# Editing a minibinder against Gb|AAF24581.1

The target is Gb|AAF24581.1, from Magnoliopsida.

Target sequence: MATASFRWILQLHRDVPKAARFYAQGLDFSVNVVTLRWAELHSGPIKLALMQSPSNHVAEKGYSSLLSFTVTDINTTVTKLMALGAELDGTIKYEIHGKVAAMKCPDGYMLGLYEAA

Starting binder sequence: GRPRLFIVNVFVREPEKAEKIKEEARRIFGDKISIIVRNIETDEPLEQEISYELIAGVDPEKLVSKIDSEKYETAVIESKEYVFILIEER

Predicted structure:
């Protein structure tokens, strides 16, 4: 049976170090990792990931944060969410560290799915 | 102040210079601060020298002031347990 669990809130930023400093020093987030393209922070149980903005347009408009989930079977989860009215945004991406997908919920909110390798 | 782990990430354009840059950074920051030299294009580590020592009473901005601002852009990100110093080749 496929399961899902909350992974983190994911934000896209043009300047990841600047955003990390904003959260760490402005809002007291703990910083676990920060490089030019990626940061991982937390505030108690709340995990926040910062990813450098890709060339697509999501970050250009200051899009809201999205919830991201770790899943045990991404194909099954995508199928289940589509049956509940979601749309797969693009394709499932197969990367070295695992599989990733973006889903558009019936209300237009975006979700992230990640299956570890 | 409270003791924290200091981590310096240096982002370089030419991977072949990473070992020399690590040695220069070691001279500037000493042996109690972790130094990771990374490829500016990929963030991948190229060279590193890790310290597990906690440091108290050190102002990160004074450390950054030792860096040639004409050659590098710097940022300091402080949190409760960690101080990150990012040094980016211009």
């Amino acid at each position: 049976m496929a399961t899902a669990s909350f992974r983190w809130i994911l934000q896209l930023h043009r300047d990841v170090p600047k955003a990390a400093r904003f959260y760490a020093q402005g809002l007291d987030f703990s910083v676990n990792v920060v490089t030019l393209r990626w940061a991982e922070l937390h505030s108690g149980p709340i995990k926040l990931a910062l990813m450098q903005s890709p060339s697509n347009h999501v970050a250009e408009k200051g899009y809201s944060s999205l919830l991201s989930f770790t899943v045990t079977d991404i194909n099954t989860t995508v199928t289940k969410l589509m049956a509940l009215g979601a749309e797969l945004d693009g394709t499932i991406k197969y990367e070295i560290h695992g599989k990733v997908a973006a889903m558009k919920c019936p209300d237009g909110y975006m979700l992230g799915l990640y299956e570890a390798a | 102040g409270r003791p924290r782990l200091f981590i310096v990430n240096v982002f370089v354009r030419e991977p072949e210079k990473a070992e020399k840059i690590k040695e220069e950074a070691r001279r500037i920051f000493g042996d109690k601060i972790s130094i990771i030299v990374r490829n500016i294009e990929t963030d991948e580590p190229l060279e590193q020298e890790i310290s597990y020592e906690l440091i108290a009473g050190v102002d990160p901005e004074k450390l950054v002031s030792k860096i040639d601002s004409e050659k590098y852009e710097t940022a300091v990100i402080e949190s409760k347990e960690y101080v990150f110093i990012l040094i980016e080749e211009r």

Every structure and binding effect described here was computed rather than measured.

## Step 1: S79I

S79I sharply reduced predicted binding. The binder's loop serine had rested against target S30 and V31, whereas the variant could not be placed reliably. A branched side chain may have been too bulky here, and the start remained the parent sequence.

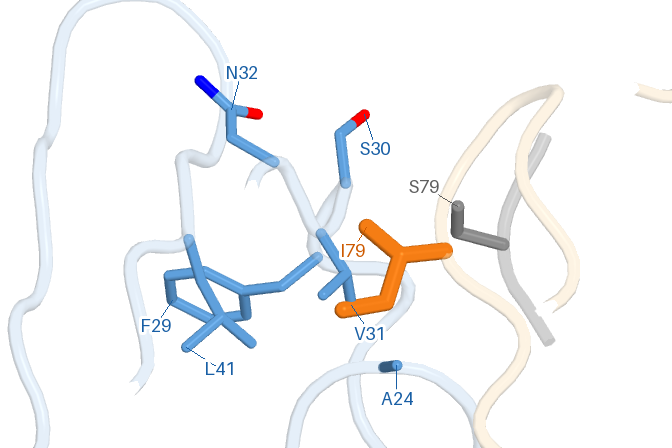
S79I overlaid on the earlier pose, with the old side chain gray, the new one orange, and target A24, F29, S30, V31, N32 and L41 blue. These views use one predicted model apiece and draw its polar contacts as dashes; the text counts only contacts that most of the models share.

## Step 2: E78I/L86I

E78I/L86I came out ahead in the prediction and became the parent sequence. Position 78, on binder strand 4, kept its backbone hydrogen bond to target Q25, and position 86, on strand 5, still touched target P17 and V34. These unchanged contacts did not explain the gain, and neither edit was tested alone.

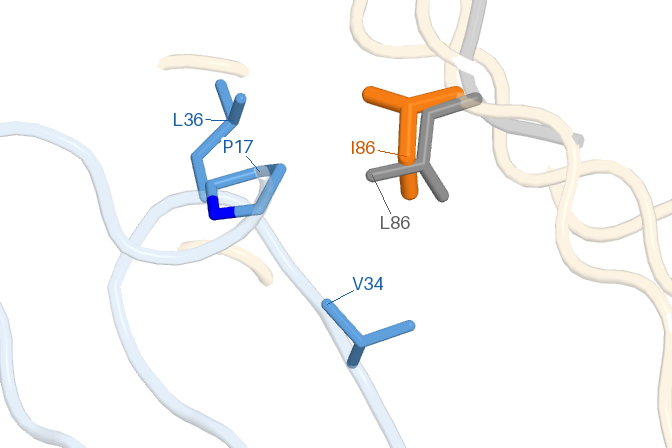
L86I with target P17, V34 and L36.

## Step 3: D43L

With D43L, predicted affinity fell steeply. The binder's loop aspartate had hydrogen-bonded to target T35 and the backbone of L36 and R37, and formed a salt bridge with R37. A leucine side chain can do none of this, which probably explains why no convincing complex emerged. The edit was dropped.

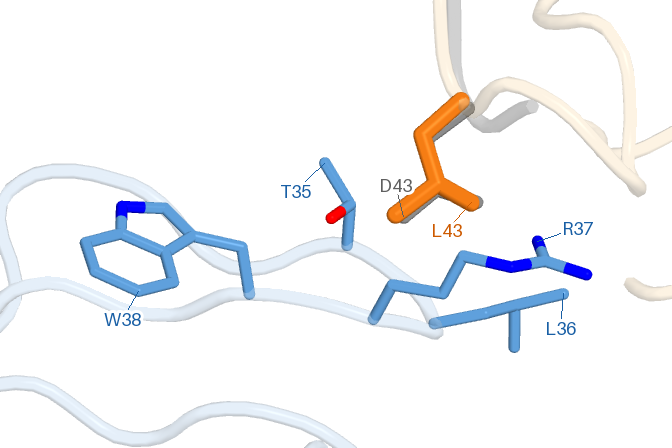
D43L overlaid on the earlier pose, beside target T35, L36, R37 and W38.

## Step 4: R38K

R38K was predicted to destabilize the complex and was not kept. On binder strand 2, arginine had leaned on target T35, while the shorter lysine found no lasting partner. Hydrogen bonds from binder N9 and E41 also vanished as contacts appeared elsewhere, suggesting that the binder had shifted.

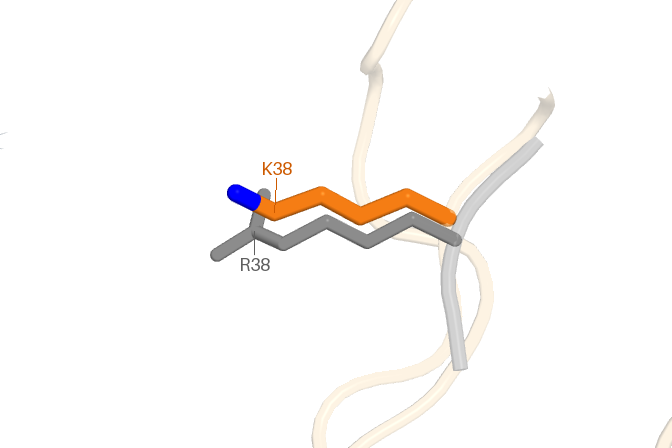
R38K, with the old binder overlaid on the new pose.

## Step 5: D43P

Computed binding went far down with D43P, so the aspartate stayed. Its polar network with target T35 through R37 gave way to an uncertain binding arrangement. Proline may have distorted the binder loop, but the loss of the carboxylate, shared with D43L, was the simpler explanation.

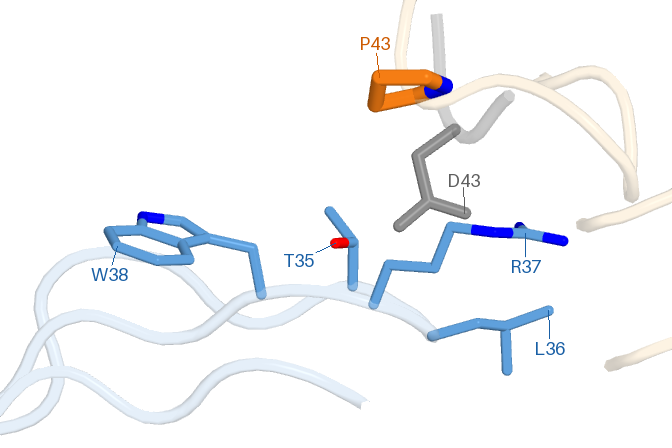
D43P overlaid on the earlier pose, near target T35, L36, R37 and W38.

## Step 6: Y82K

Y82K improved predicted binding and entered the parent sequence. Tyrosine on binder strand 5 had only grazed target V31. Lysine lay against target N32 and hydrogen-bonded to both its side chain and its backbone. A flexible donor apparently suited this polar spot better than a rigid ring.

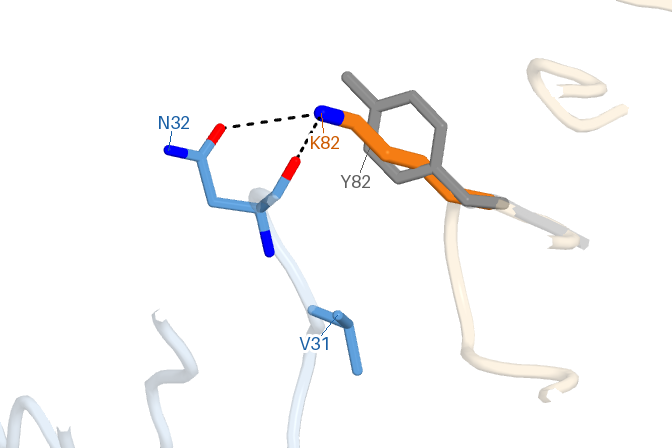
Y82K with target V31 and N32.

## Step 7: F11Y/E81A

F11Y/E81A came out behind in the prediction and was set aside. On binder strand 1, tyrosine preserved the contacts with target T35 and L36 and added a hydrogen bond to the L36 backbone. On strand 5, alanine lost glutamate's hydrogen bond to target S30. Binder R38, E41 and D43 also lost contacts, and either edit could have been responsible.

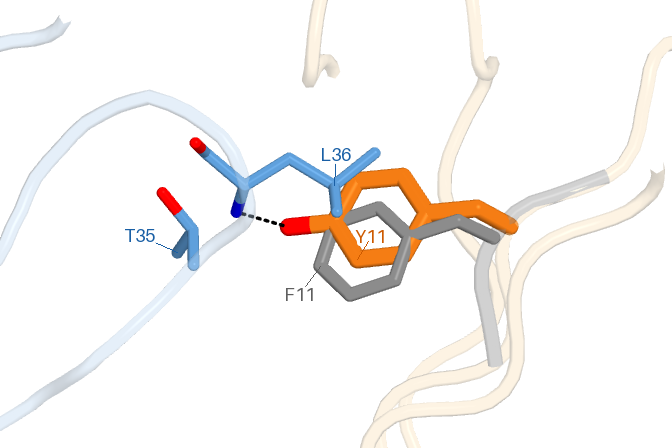
F11Y with target T35 and L36.

## Step 8: I40W/F84W

I40W/F84W left predicted binding essentially unchanged, and the parent sequence stood. Binder loop position 40 kept its backbone hydrogen bond to target R37. On strand 5, tryptophan retained phenylalanine's contacts with target V31, V33 and V34, reached N32, and hydrogen-bonded to the V31 backbone. Losses elsewhere, including one hydrogen bond from binder D43, may have offset the gains.

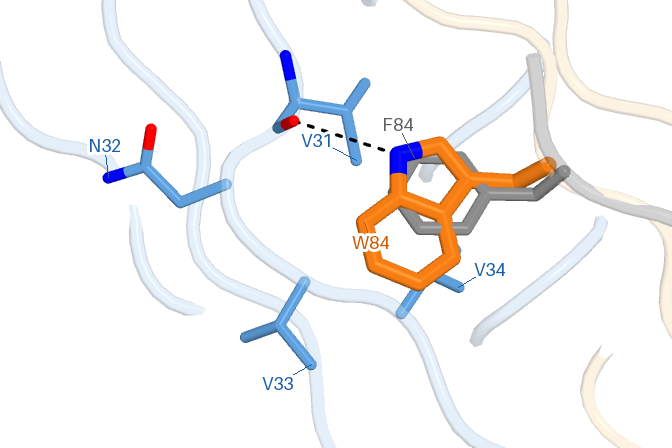
F84W with target V31, N32, V33 and V34.

## Step 9: S79W

S79W was predicted to destabilize the complex severely and was discarded. Serine had sat against target V31, but tryptophan left the binder without a dependable placement. Together with S79I, this suggested that the loop position could not accommodate a large hydrophobic group.

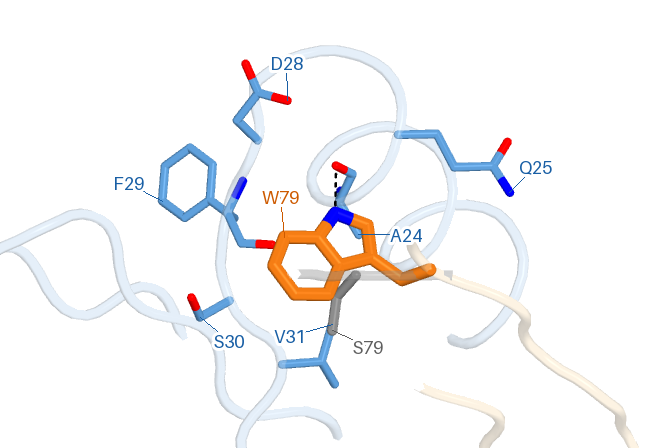
S79W with target A24, Q25, D28, F29, S30 and V31.

## Step 10: E81H

After E81H, predicted affinity held about level. Histidine on binder strand 5 only brushed target S30, to which glutamate had hydrogen-bonded. That bond therefore seemed to contribute little, although E81 stayed in the parent sequence.

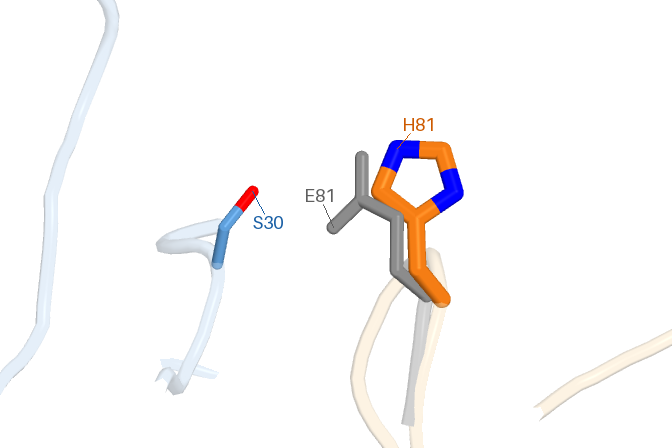
E81H with target S30.

## Step 11: I77L

I77L came out far behind in the prediction and was rejected. Isoleucine on binder strand 4 had touched target P17, R21 and V34; leucine kept the last two and exchanged P17 for A20. So small a change hardly explained the size of the loss, though isoleucine's branching near the backbone may have suited both the strand and the target surface better.

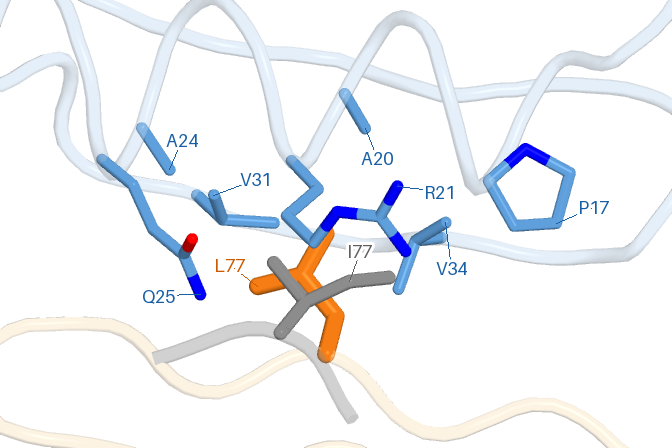
I77L with target P17, A20, R21, A24, Q25, V31 and V34.

## Step 12: I77R/E81S

With I77R/E81S, computed binding went down sharply, and neither edit was retained. Binder I77 had contacted target P17, R21 and V34, and binder E81 had bonded to target S30, but the variant had no trustworthy pose. A positive charge on a largely nonpolar patch beside target R21 was a plausible cause, though the edits were not separated.

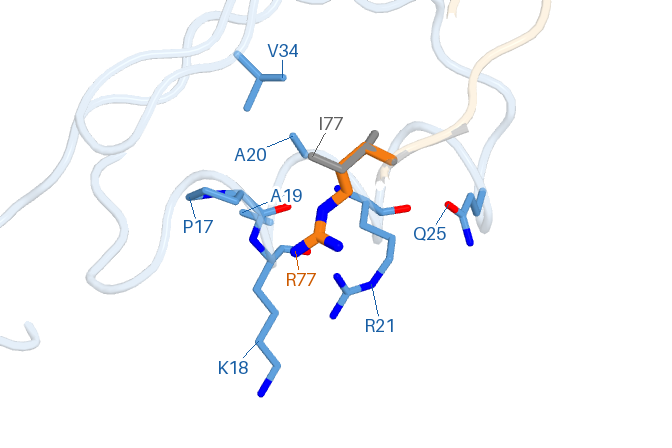
I77R overlaid on the earlier pose, with target residues including P17, A20, R21 and V34.

## Step 13: K80Y

K80Y made no clear difference to predicted binding and was not adopted. The binder's loop lysine had touched target D28 and hydrogen-bonded to its backbone, whereas tyrosine merely skimmed target S30. Nearby, binder I78 gained a contact and I77 lost one. The link to target D28 appeared dispensable.

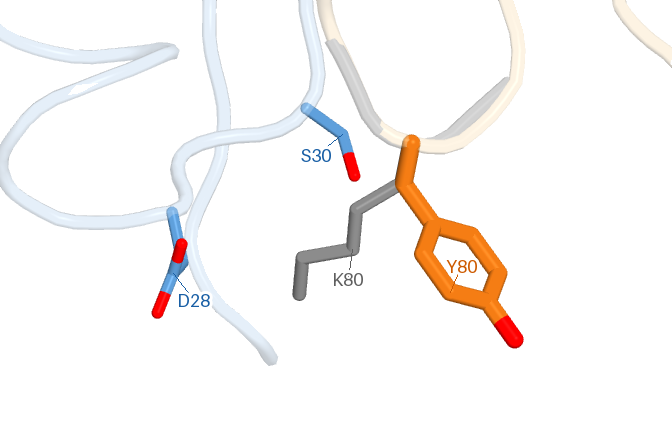
K80Y with target D28 and S30.

## Step 14: I86P

Predicted affinity fell heavily with I86P, so isoleucine remained. It had met target P17 and V34 from binder strand 5, while the variant could not be positioned with confidence. Proline lacks the backbone NH used in strand pairing and may have disrupted the binder's own sheet.

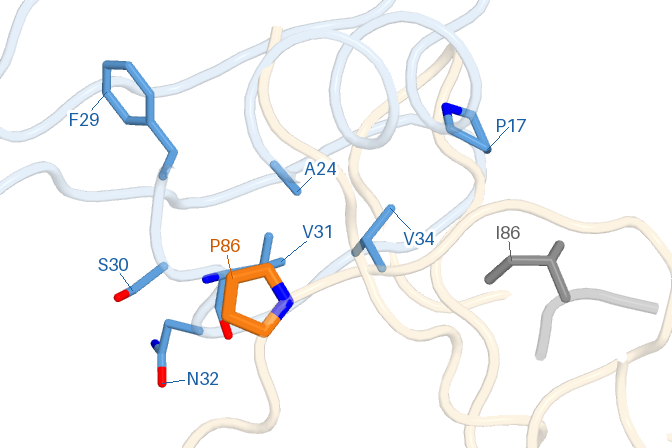
I86P overlaid on the earlier pose, with target residues including P17, V31, N32 and V34.

## Step 15: F11A

F11A reduced predicted binding and was left out. The ring on binder strand 1 had covered target T35 and L36, and alanine was apparently too short to reach them. Binder E41 and D43 also lost contacts, hinting that the ring helped seat their loop. New contacts elsewhere did not appear to compensate.

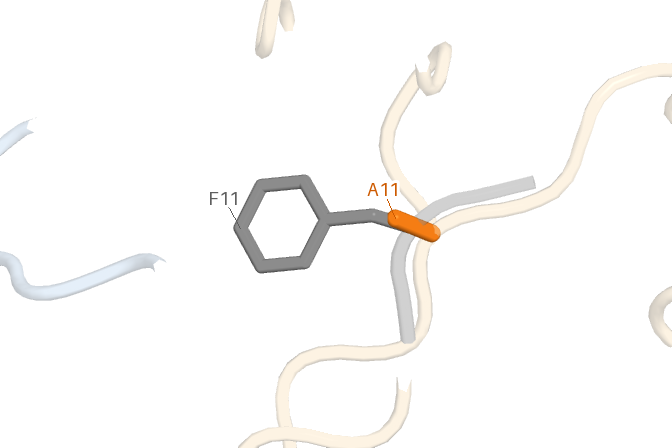
F11A, with the old binder overlaid on the new pose.

## Step 16: N9R

N9R was predicted to destabilize the complex greatly, and the parent sequence was kept. Asparagine on binder strand 1 had hydrogen-bonded to the backbone of target V34; arginine made only glancing contact with target V34 and T35. Binder F11, R38 and I40 lost contacts while others formed, as though the long side chain had tilted the binder.

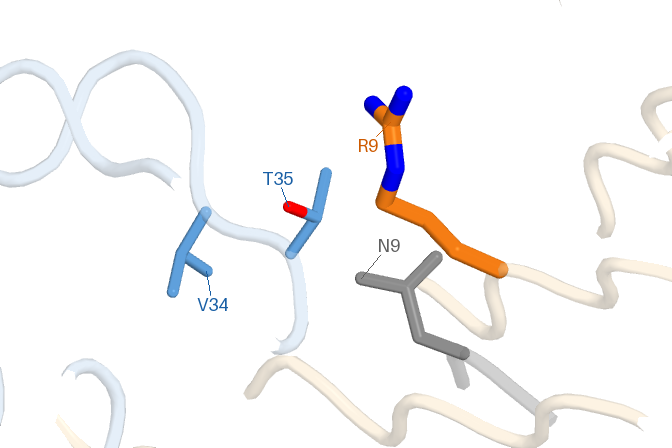
N9R with target V34 and T35.

## Step 17: A75L

With A75L, predicted affinity rose, and the edit joined the parent sequence. Alanine on binder strand 4 had scarcely reached target R21, whereas leucine nestled against P17, K18 and R21 of the target helix. It probably filled space beside the proline ring and the nonpolar stems of the two charged residues.

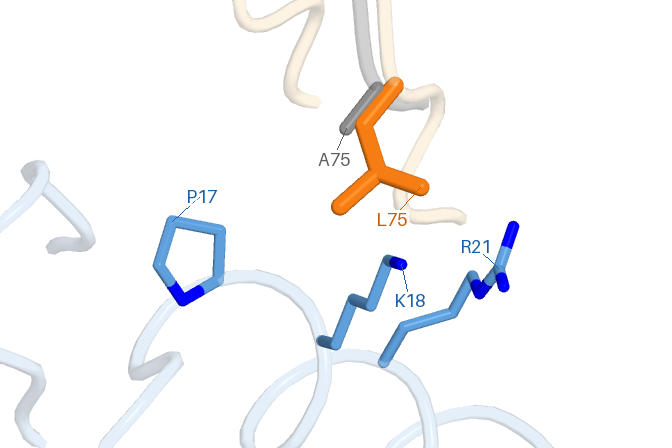
A75L with target P17, K18 and R21.

## Step 18: D43E

D43E left computed binding roughly unchanged and was not carried forward. Glutamate preserved the binder loop's hydrogen bonds to target T35, L36 and R37 and the salt bridge to R37, with small contact changes around them. Set against leucine and proline, it suggested that the carboxylate mattered more than exact length.

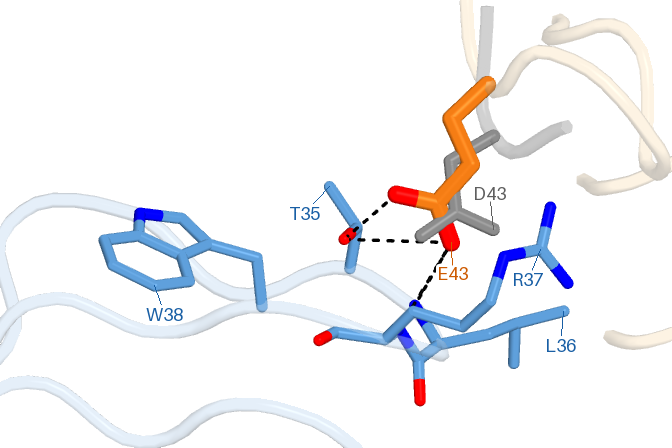
D43E with target T35, L36, R37 and W38.

## The resulting design

The best design combined E78I/L86I, Y82K and A75L. It came out far ahead of the start in the prediction, with a confidently modelled interface.

Final binder sequence: GRPRLFIVNVFVREPEKAEKIKEEARRIFGDKISIIVRNIETDEPLEQEISYELIAGVDPEKLVSKIDSEKYETLVIISKEKVFIIIEER

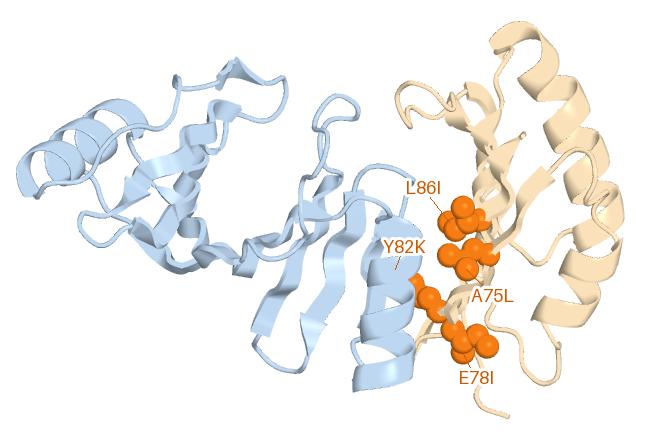
The whole final complex, with the target pale blue, the binder pale orange, and side chains that differ from the start as orange spheres.

## What this target wants from a binder

At the target's T35 to R37 loop, the predictions favored a carboxylate at binder position 43, supported by a phenyl ring at 11 and arginine at 38. Along the adjoining target strand, they favored well-placed hydrogen bond donors: binder N9 for the backbone of target V34, and binder K82 for target N32. An aromatic residue at binder position 84 covered that strand's valines.

Against the target helix around P17 and R21, the predictions favored aliphatic side chains of particular shapes, leucine at binder position 75 and isoleucine at 77. Binder positions 80 and 81 seemed more tolerant.

The predictions argued against bulky hydrophobic residues at binder position 79, loss of the acid at 43, arginine at 9, alanine at 11 and proline at 86. Even the conservative edits R38K and I77L reduced predicted binding.